The starting design was a nanobody that lay against a largely helical face of its target, an HTH tetR-type domain-containing protein from Actinomycetes. All three CDR loops took part, with some help from the framework. Every structure and binding effect described here was computed, so however plausible, each remains a prediction. Residues are numbered sequentially along each chain, without an antibody numbering scheme.

Target: MARRRGWNGAPPASDEEASRRIVDTAVRLIAETGSDVSLAQVAASLGVIRQTVYRYYPTADALMRAAAIASVDGFLDRLTEAVRGMRDPAEAMAEAVMFTLRDVVRTPHLGILIAQPYAHTHPENLTSEEAQVFGVRMLERFDVDWAEYGFADESARHDLVEFLLRVLLSFFVAPNVPSRSDDELKSFIKRWVGGAILAQKR

Starting nanobody: DVQLVESGGGLVQPGGSLRLSCAASESISKYFLMAWYRQGPGEQRELVAVISNFGFTNYADSVKGRFTISRDNAKNMVYLLMSNLRPEDTAVYYCNRVFYGPWGQGTQVTVSS

Predicted structure:
Amino acid sequence: MARRRGWNGAPPASDEEASRRIVDTAVRLIAETGSDVSLAQVAASLGVIRQTVYRYYPTADALMRAAAIASVDGFLDRLTEAVRGMRDPAEAMAEAVMFTLRDVVRTPHLGILIAQPYAHTHPENLTSEEAQVFGVRMLERFDVDWAEYGFADESARHDLVEFLLRVLLSFFVAPNVPSRSDDELKSFIKRWVGGAILAQKR
Amino acid sequence: DVQLVESGGGLVQPGGSLRLSCAASESISKYFLMAWYRQGPGEQRELVAVISNFGFTNYADSVKGRFTISRDNAKNMVYLLMSNLRPEDTAVYYCNRVFYGPWGQGTQVTVSS
């Protein structure tokens, strides 16, 4: 006898669960193939028709973006470990930027969110509400007391996040010329980006 | 969108070397990540190597130490230098910007005695 096919026999209890399972499936398929996925591939994996997936994610681009955002927690966990115990904001931020530049080649689907060709065609996504929320979550993972350094106000933290996103974008789109070693690049970031952060302390 | 043409494949003996090339129809400097993928007979396409504009790289464990990815943004070229080739490296090789775009025809690499 044929099994019930919707959601492989385990329909979600809510729209929120359905949406999450669609995105989690996309992330898994991306990790397996190393490339983007279609709405049809995700639907087939979930045992639903394509229109069910479309209800939540009307384009492949929307689903790919959601998959990149959903991968953020893993990145933030790795970042947290990389900056653990660093209480100086200039040192911590230099380490975080270096970590991010290395980690995006290890987790390439995050590049969709930050700097890849989608950002070129949709630059508004680089200063989006999602990017701002991500940046604030990133700051919260540091062992830095941001209030002590002039970032007690929510608006001050949002300004810092915007500044950092614009700096990080420049490192994504422009090559390393003149070439700097990793240590030289970290020192450069600490001096200029770290210096700007420390200057906000009153 | 960008058009990508892979070349440089061929038949080679185990332990041999090949250099794959990827010519792009537009500037690749705006793509932070470029990559090589491969698809063996009856297999899913897998990511082989990634390179950023900054020159950071990452490799699949199966090719680490034997393959080298590079890019020349001025010439709109991406390269894969493959050395010490093994029969399991037999596949169609594709270059692409990471996570988007149509695939080219690829270039066949066959490692056989």

In CDR2, Val50, Phe56 and Asn58 gathered around the target's Val105, while Asn53 hydrogen-bonded to the backbone of target Val173 and Phe54 lay against target Phe171, Pro175, Asn176 and Leu185. CDR1's Phe32 met target Val104, Ala115 and Phe172, and CDR3's Phe99 nestled among target residues including Ile30, Met64 and Ile112. This design was the first template, the best so far, on which swaps were made.

## Variant 1: Y31R, N53R, R97Y

Together, Y31R, N53R and R97Y gave a large predicted loss. The binder's Arg31 touched target His120 instead of Pro117, and Tyr97, like the arginine before it, found no steady partner. Arg53 traded the bond to target Val173 for bonds to the backbone of Phe171, Phe172 and Ala174. The pose shifted, and framework Tyr37 lost its hydrogen bond to target Gly34. New bonds may be worth little if the binder has to move to make them.

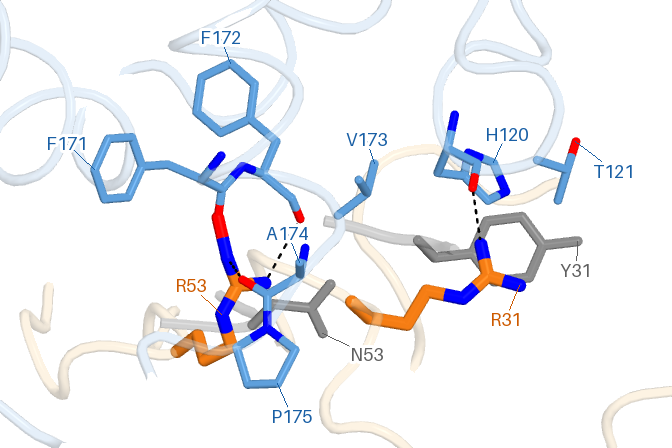
N53R and Y31R near target His120 and Phe171 to Pro175, with old side chains gray, new ones orange and target residues blue. In every panel, a dashed line is a polar contact in that particular model; only those that persist from model to model count as bonds in the text.

## Variant 2: F32Y, N58V, Y100H

The modelled interface deteriorated with F32Y, N58V and Y100H. The hydroxyl of binder Tyr32 reached the backbone of target Leu101, but Val58 no longer met target Arg106, and His100 only grazed the surface. The binder's Asn53 also lost its backbone partner. These losses may have outweighed the added bond.

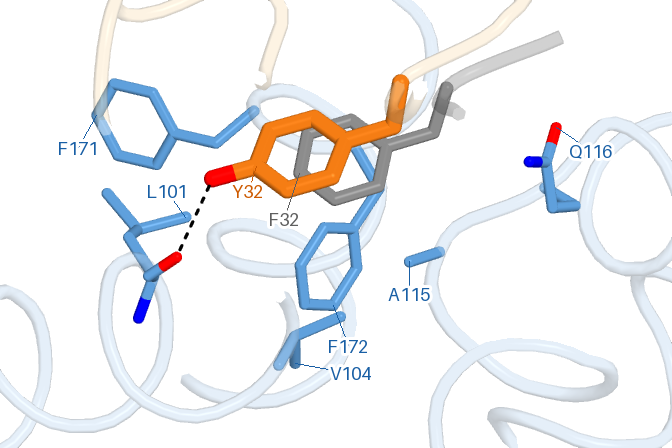
F32Y beside target Leu101, Val104, Ala115 and Phe172.

## Variant 3: F56V

F56V alone was predicted to weaken binding sharply. The binder's phenylalanine had spanned target Leu101, Arg102 and Val105, whereas valine reached only Val105. Both side chains are hydrophobic, so this site appeared to need the reach and broad face of a ring.

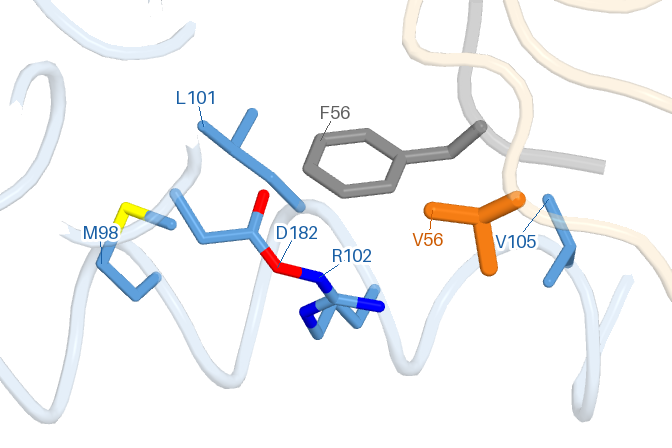
F56V opposite target Leu101, Arg102 and Val105.

## Variant 4: K30R, N58Y, Y100G

The combination of K30R, N58Y and Y100G underperformed in silico. Binder Tyr58 touched target Val105 and Arg106 just as asparagine had, position 30 remained without a steady contact, and Gly100 gave up only a glancing touch on target Asp36. The contacts offered no clear explanation.

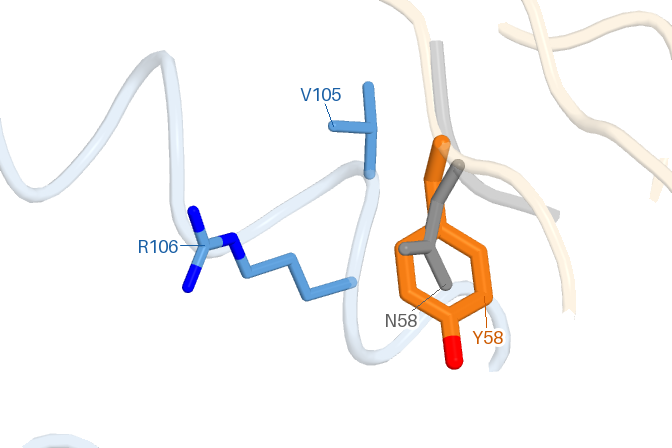
N58Y beside target Val105 and Arg106.

## Variant 5: F32N, F54L, F99G

F32N, F54L and F99G brought a predicted gain and became part of the template. Binder Asn32 kept only target Phe172, Leu54 settled against target Leu101 and Pro175, and Gly99 gave up nearly all of the old ring's packing. Meanwhile, binder Asn53 moved its backbone bond from target Val173 to Phe172, and Phe56 reached target Asp182. Shedding bulk may have let CDR2 seat more comfortably, although no individual swap could be credited.

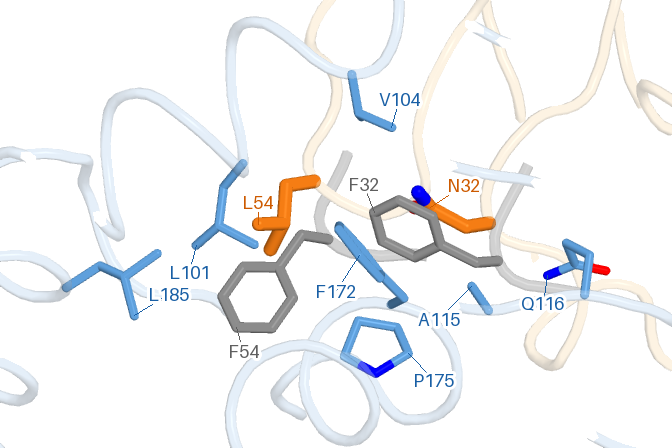
F54L and F32N among target Leu101, Val104, Phe172 and Pro175.

## Variant 6: F56Y

With F56Y, the nanobody was predicted to bind better. Tyr56 kept the ring's contacts with target Leu101, Arg102 and Asp182, added Val105, and hydrogen-bonded to Asp182. Tyrosine seemed well matched to a hydrophobic patch with an acid at its rim. Although framework Leu47 lost its hold on target Thr33 and Gly34, the swap was carried forward.

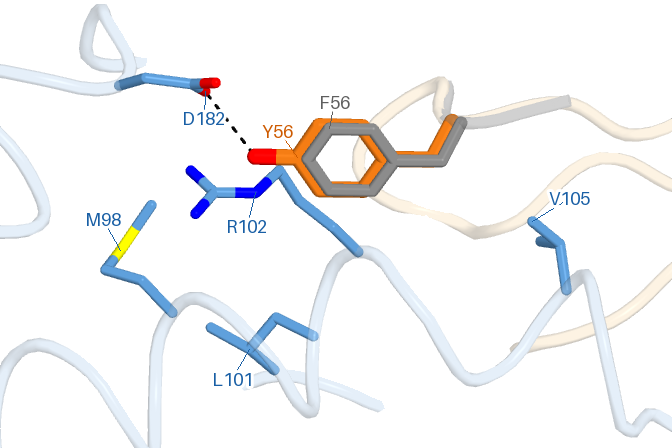
F56Y beside target Leu101, Arg102, Val105 and Asp182.

## Variant 7: V98P, Y100A, G101S

The modelled interface improved with V98P, Y100A and G101S, and all were kept. Binder Pro98 stayed on target Pro108 but left Ile112, while positions 100 and 101 had no steady contacts before or after. The additions came in the framework, where Gln44 met target Thr33 and Arg45 hydrogen-bonded to target Ser35 and the Thr33 backbone. A reshaped CDR3, perhaps stiffened by proline, may have let the framework approach.

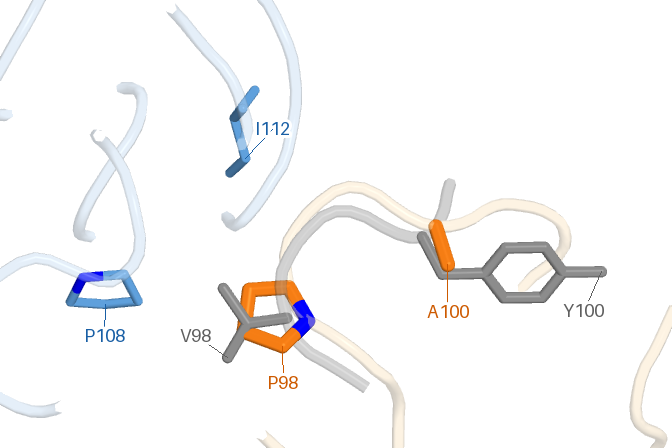
V98P and Y100A, with target Pro108 and Ile112.

## Variant 8: P98Y

P98Y was predicted to weaken binding. Tyr98 covered target Ile112 as well as Pro108, but the framework loosened: Arg45 lost its bond to target Ser35, Leu47 its backbone bond to target Glu32, and Tyr37 its contact with target Thr33. This single swap suggested that position 98 mattered more for positioning the binder than for burying surface.

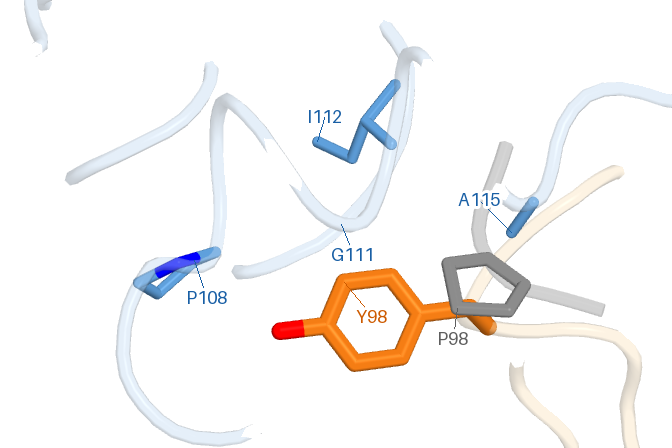
P98Y near target Pro108 and Ile112.

## Variant 9: N53S, L54F, N58R

A large predicted loss followed N53S, L54F and N58R. Binder Ser53 and Arg58 stayed in contact, but lacked the bonds that the asparagines had made to the backbone of target Phe172 and Val105, respectively. Phe54 added contacts with target Pro175 and Leu185, while Tyr56 slipped off Val105. The extra packing apparently could not replace well-placed amides.

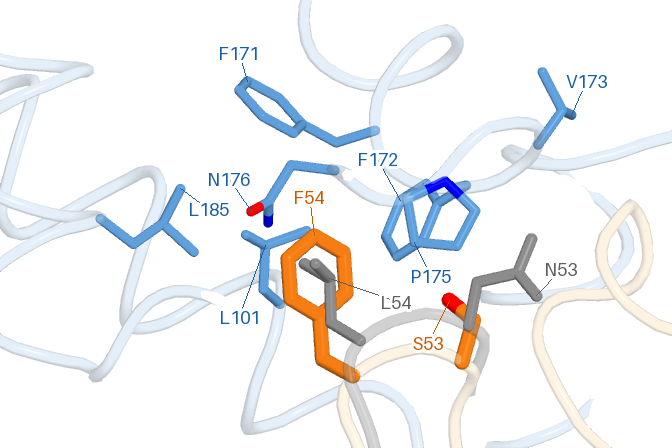
L54F and N53S near target Leu101, Phe171, Phe172 and Pro175.

## Variant 10: S29Y, T57S, N58T

The variant carrying S29Y, T57S and N58T was predicted to bind worse. Binder Tyr29 rested more fully on target Pro175, and Ser57 brushed target Val105 as threonine had. Thr58 kept the packing on target Val105 and Arg106 but missed the backbone hydrogen bond, a plausible source of the loss.

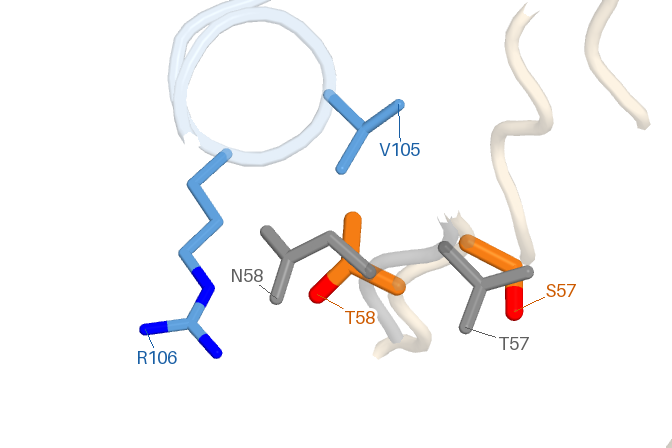
N58T and T57S beside target Val105 and Arg106.

## Variant 11: S52L, Y56Q, T57P

With S52L, Y56Q and T57P, the modelled interface deteriorated severely. No reliable pose emerged, so new contacts could not be read. Glutamine removed the binder's ring from target Leu101 and Arg102, while leucine and proline may have crowded or distorted CDR2 next to target Val105.

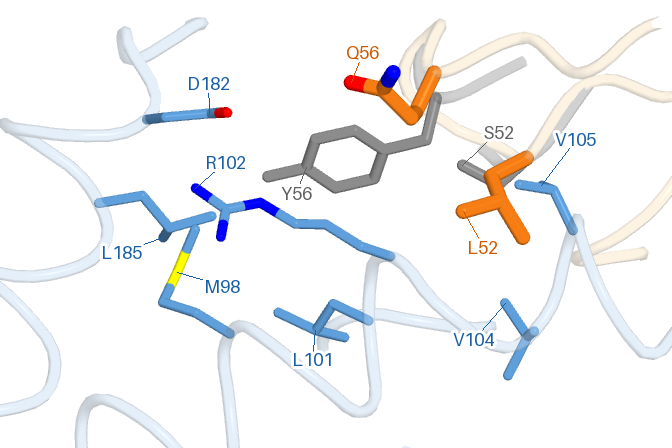
Y56Q and S52L, laid onto the template's pose, near target Leu101, Arg102, Val105 and Asp182.

## Variant 12: S52F, N53F, N58E

S52F, N53F and N58E underperformed heavily in silico. Here too the binder's placement was uncertain. Both asparagines that had bonded to the target's backbone were gone, and glutamate cannot donate a hydrogen bond to a carbonyl. Neighbouring rings at binder positions 52 and 53 may also have lacked room.

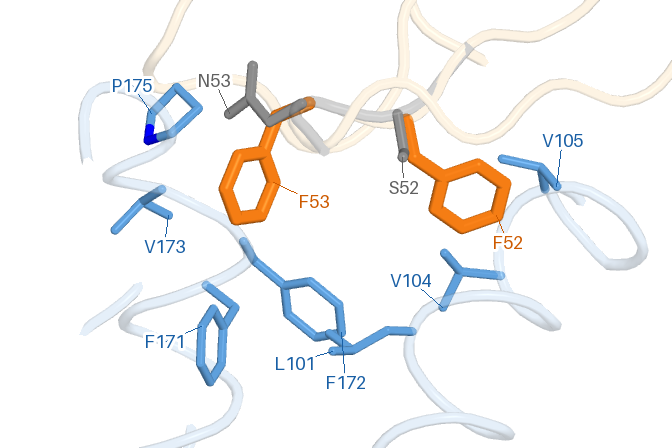
N53F and S52F, laid onto the template's pose, near target Val105, Phe172 and Pro175.

## Variant 13: N32L, N58D, P98V

The outcome of N32L, N58D and P98V was a predicted loss. Binder Leu32 added packing on target Val104 and Gly111, and Val98 held target Pro108. Asp58, shaped like asparagine but lacking its donor group, lost the bond to the target's Val105 backbone despite lying beside the positive Arg106. Framework contacts with target Thr33 and Ser35 also thinned, so several causes were possible.

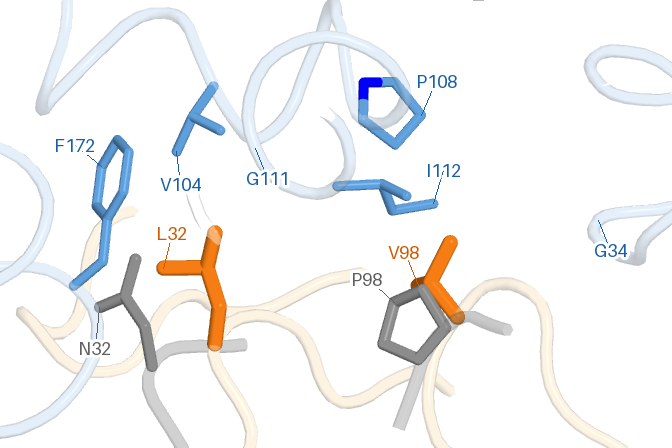
N32L and P98V near target Val104, Pro108, Gly111 and Phe172.

## Variant 14: N53W

On its own, N53W was predicted to make binding much worse. Tryptophan lay against target Phe171, Pro175 and Asn176 but gave up the bond to the Phe172 backbone. Since arginine had made backbone bonds here and still belonged to a poor variant, the site probably needed asparagine's compact fit as well as its hydrogen bonding.

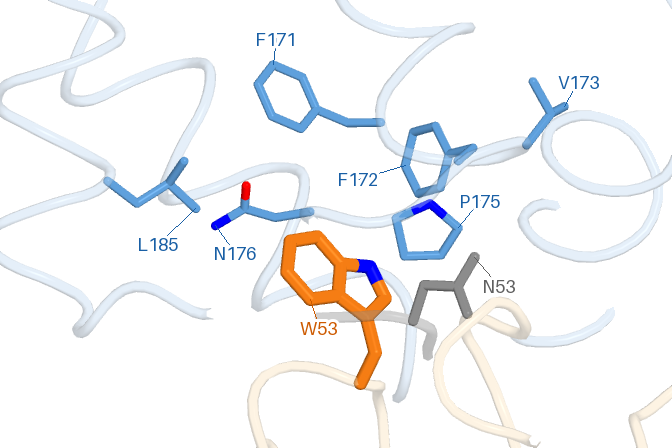
N53W beside target Phe171, Phe172, Pro175 and Asn176.

## Variant 15: S29G, Y56F, G99I

S29G, Y56F and G99I were together predicted to weaken binding. Binder Gly29 changed little, but Phe56 lost the bond to target Asp182 and the contact with Val105. Ile99 touched target Ser35 and Ile112 at the expense of glycine's backbone bond to target Gly34. The binder's Arg45 and Asn58 also lost their hydrogen bonds, suggesting that the disturbance spread across the interface.

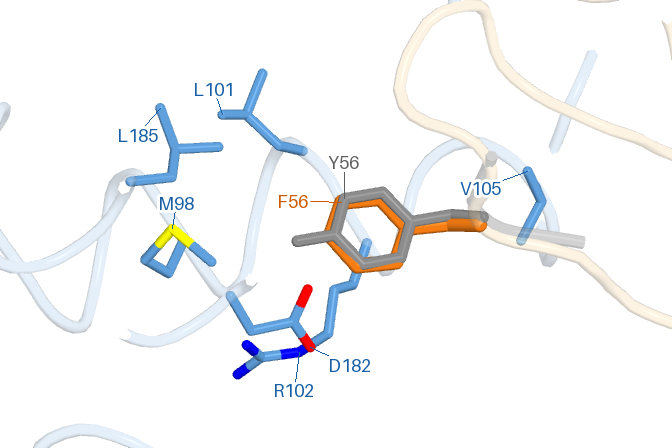
Y56F near target Leu101, Arg102, Val105 and Asp182.

## Variant 16: V50D

V50D produced a large predicted loss. The binder's Val50 had packed against target Val105, and with aspartate there no dependable pose was found. Pressing a charge against a hydrophobic side chain probably cost it its water without supplying a partner.

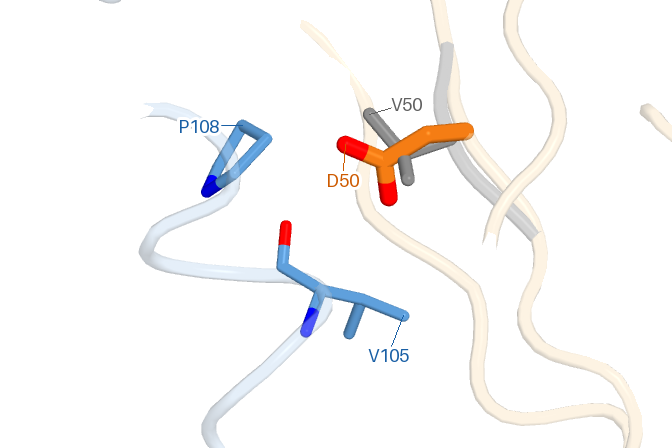
V50D, laid onto the template's pose, near target Val105 and Pro108.

## The final design

Variant 7 was the best overall, carrying F32N, F54L, F56Y, V98P, F99G, Y100A and G101S. It was predicted to bind far better than the starting design, and its interface was modelled with confidence.

Final nanobody: DVQLVESGGGLVQPGGSLRLSCAASESISKYNLMAWYRQGPGEQRELVAVISNLGYTNYADSVKGRFTISRDNAKNMVYLLMSNLRPEDTAVYYCNRPGASPWGQGTQVTVSS

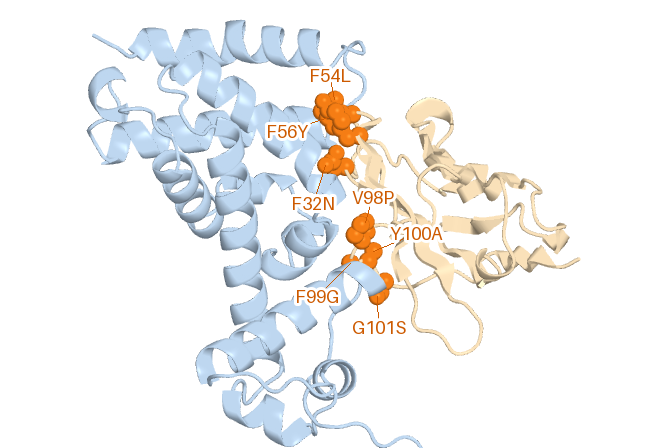
The final complex, with the target pale blue, the binder pale orange and side chains that differ from the start as orange spheres.

## What this target wants

The predictions favor a binder centred on the target's Leu101 to Arg106 stretch. At binder position 56 they favor an aromatic ring, preferably tyrosine to reach target Asp182, and at position 50 a hydrophobic side chain such as valine against target Val105. Asparagine is favored at positions 53 and 58, bonding to the backbone of target Phe172 and Val105, though position 58 was never changed alone.

Around this core, the models favor modest side chains at binder positions 32, 54 and 99, on evidence from combined swaps, and proline over tyrosine at 98. That arrangement lets framework Tyr37, Gln44, Arg45 and Leu47 engage target Glu32 to Ser35. The predictions argue against a charge at binder position 50, a small side chain at 56, bulk at 53, and extra packing that displaces well-placed hydrogen bonds.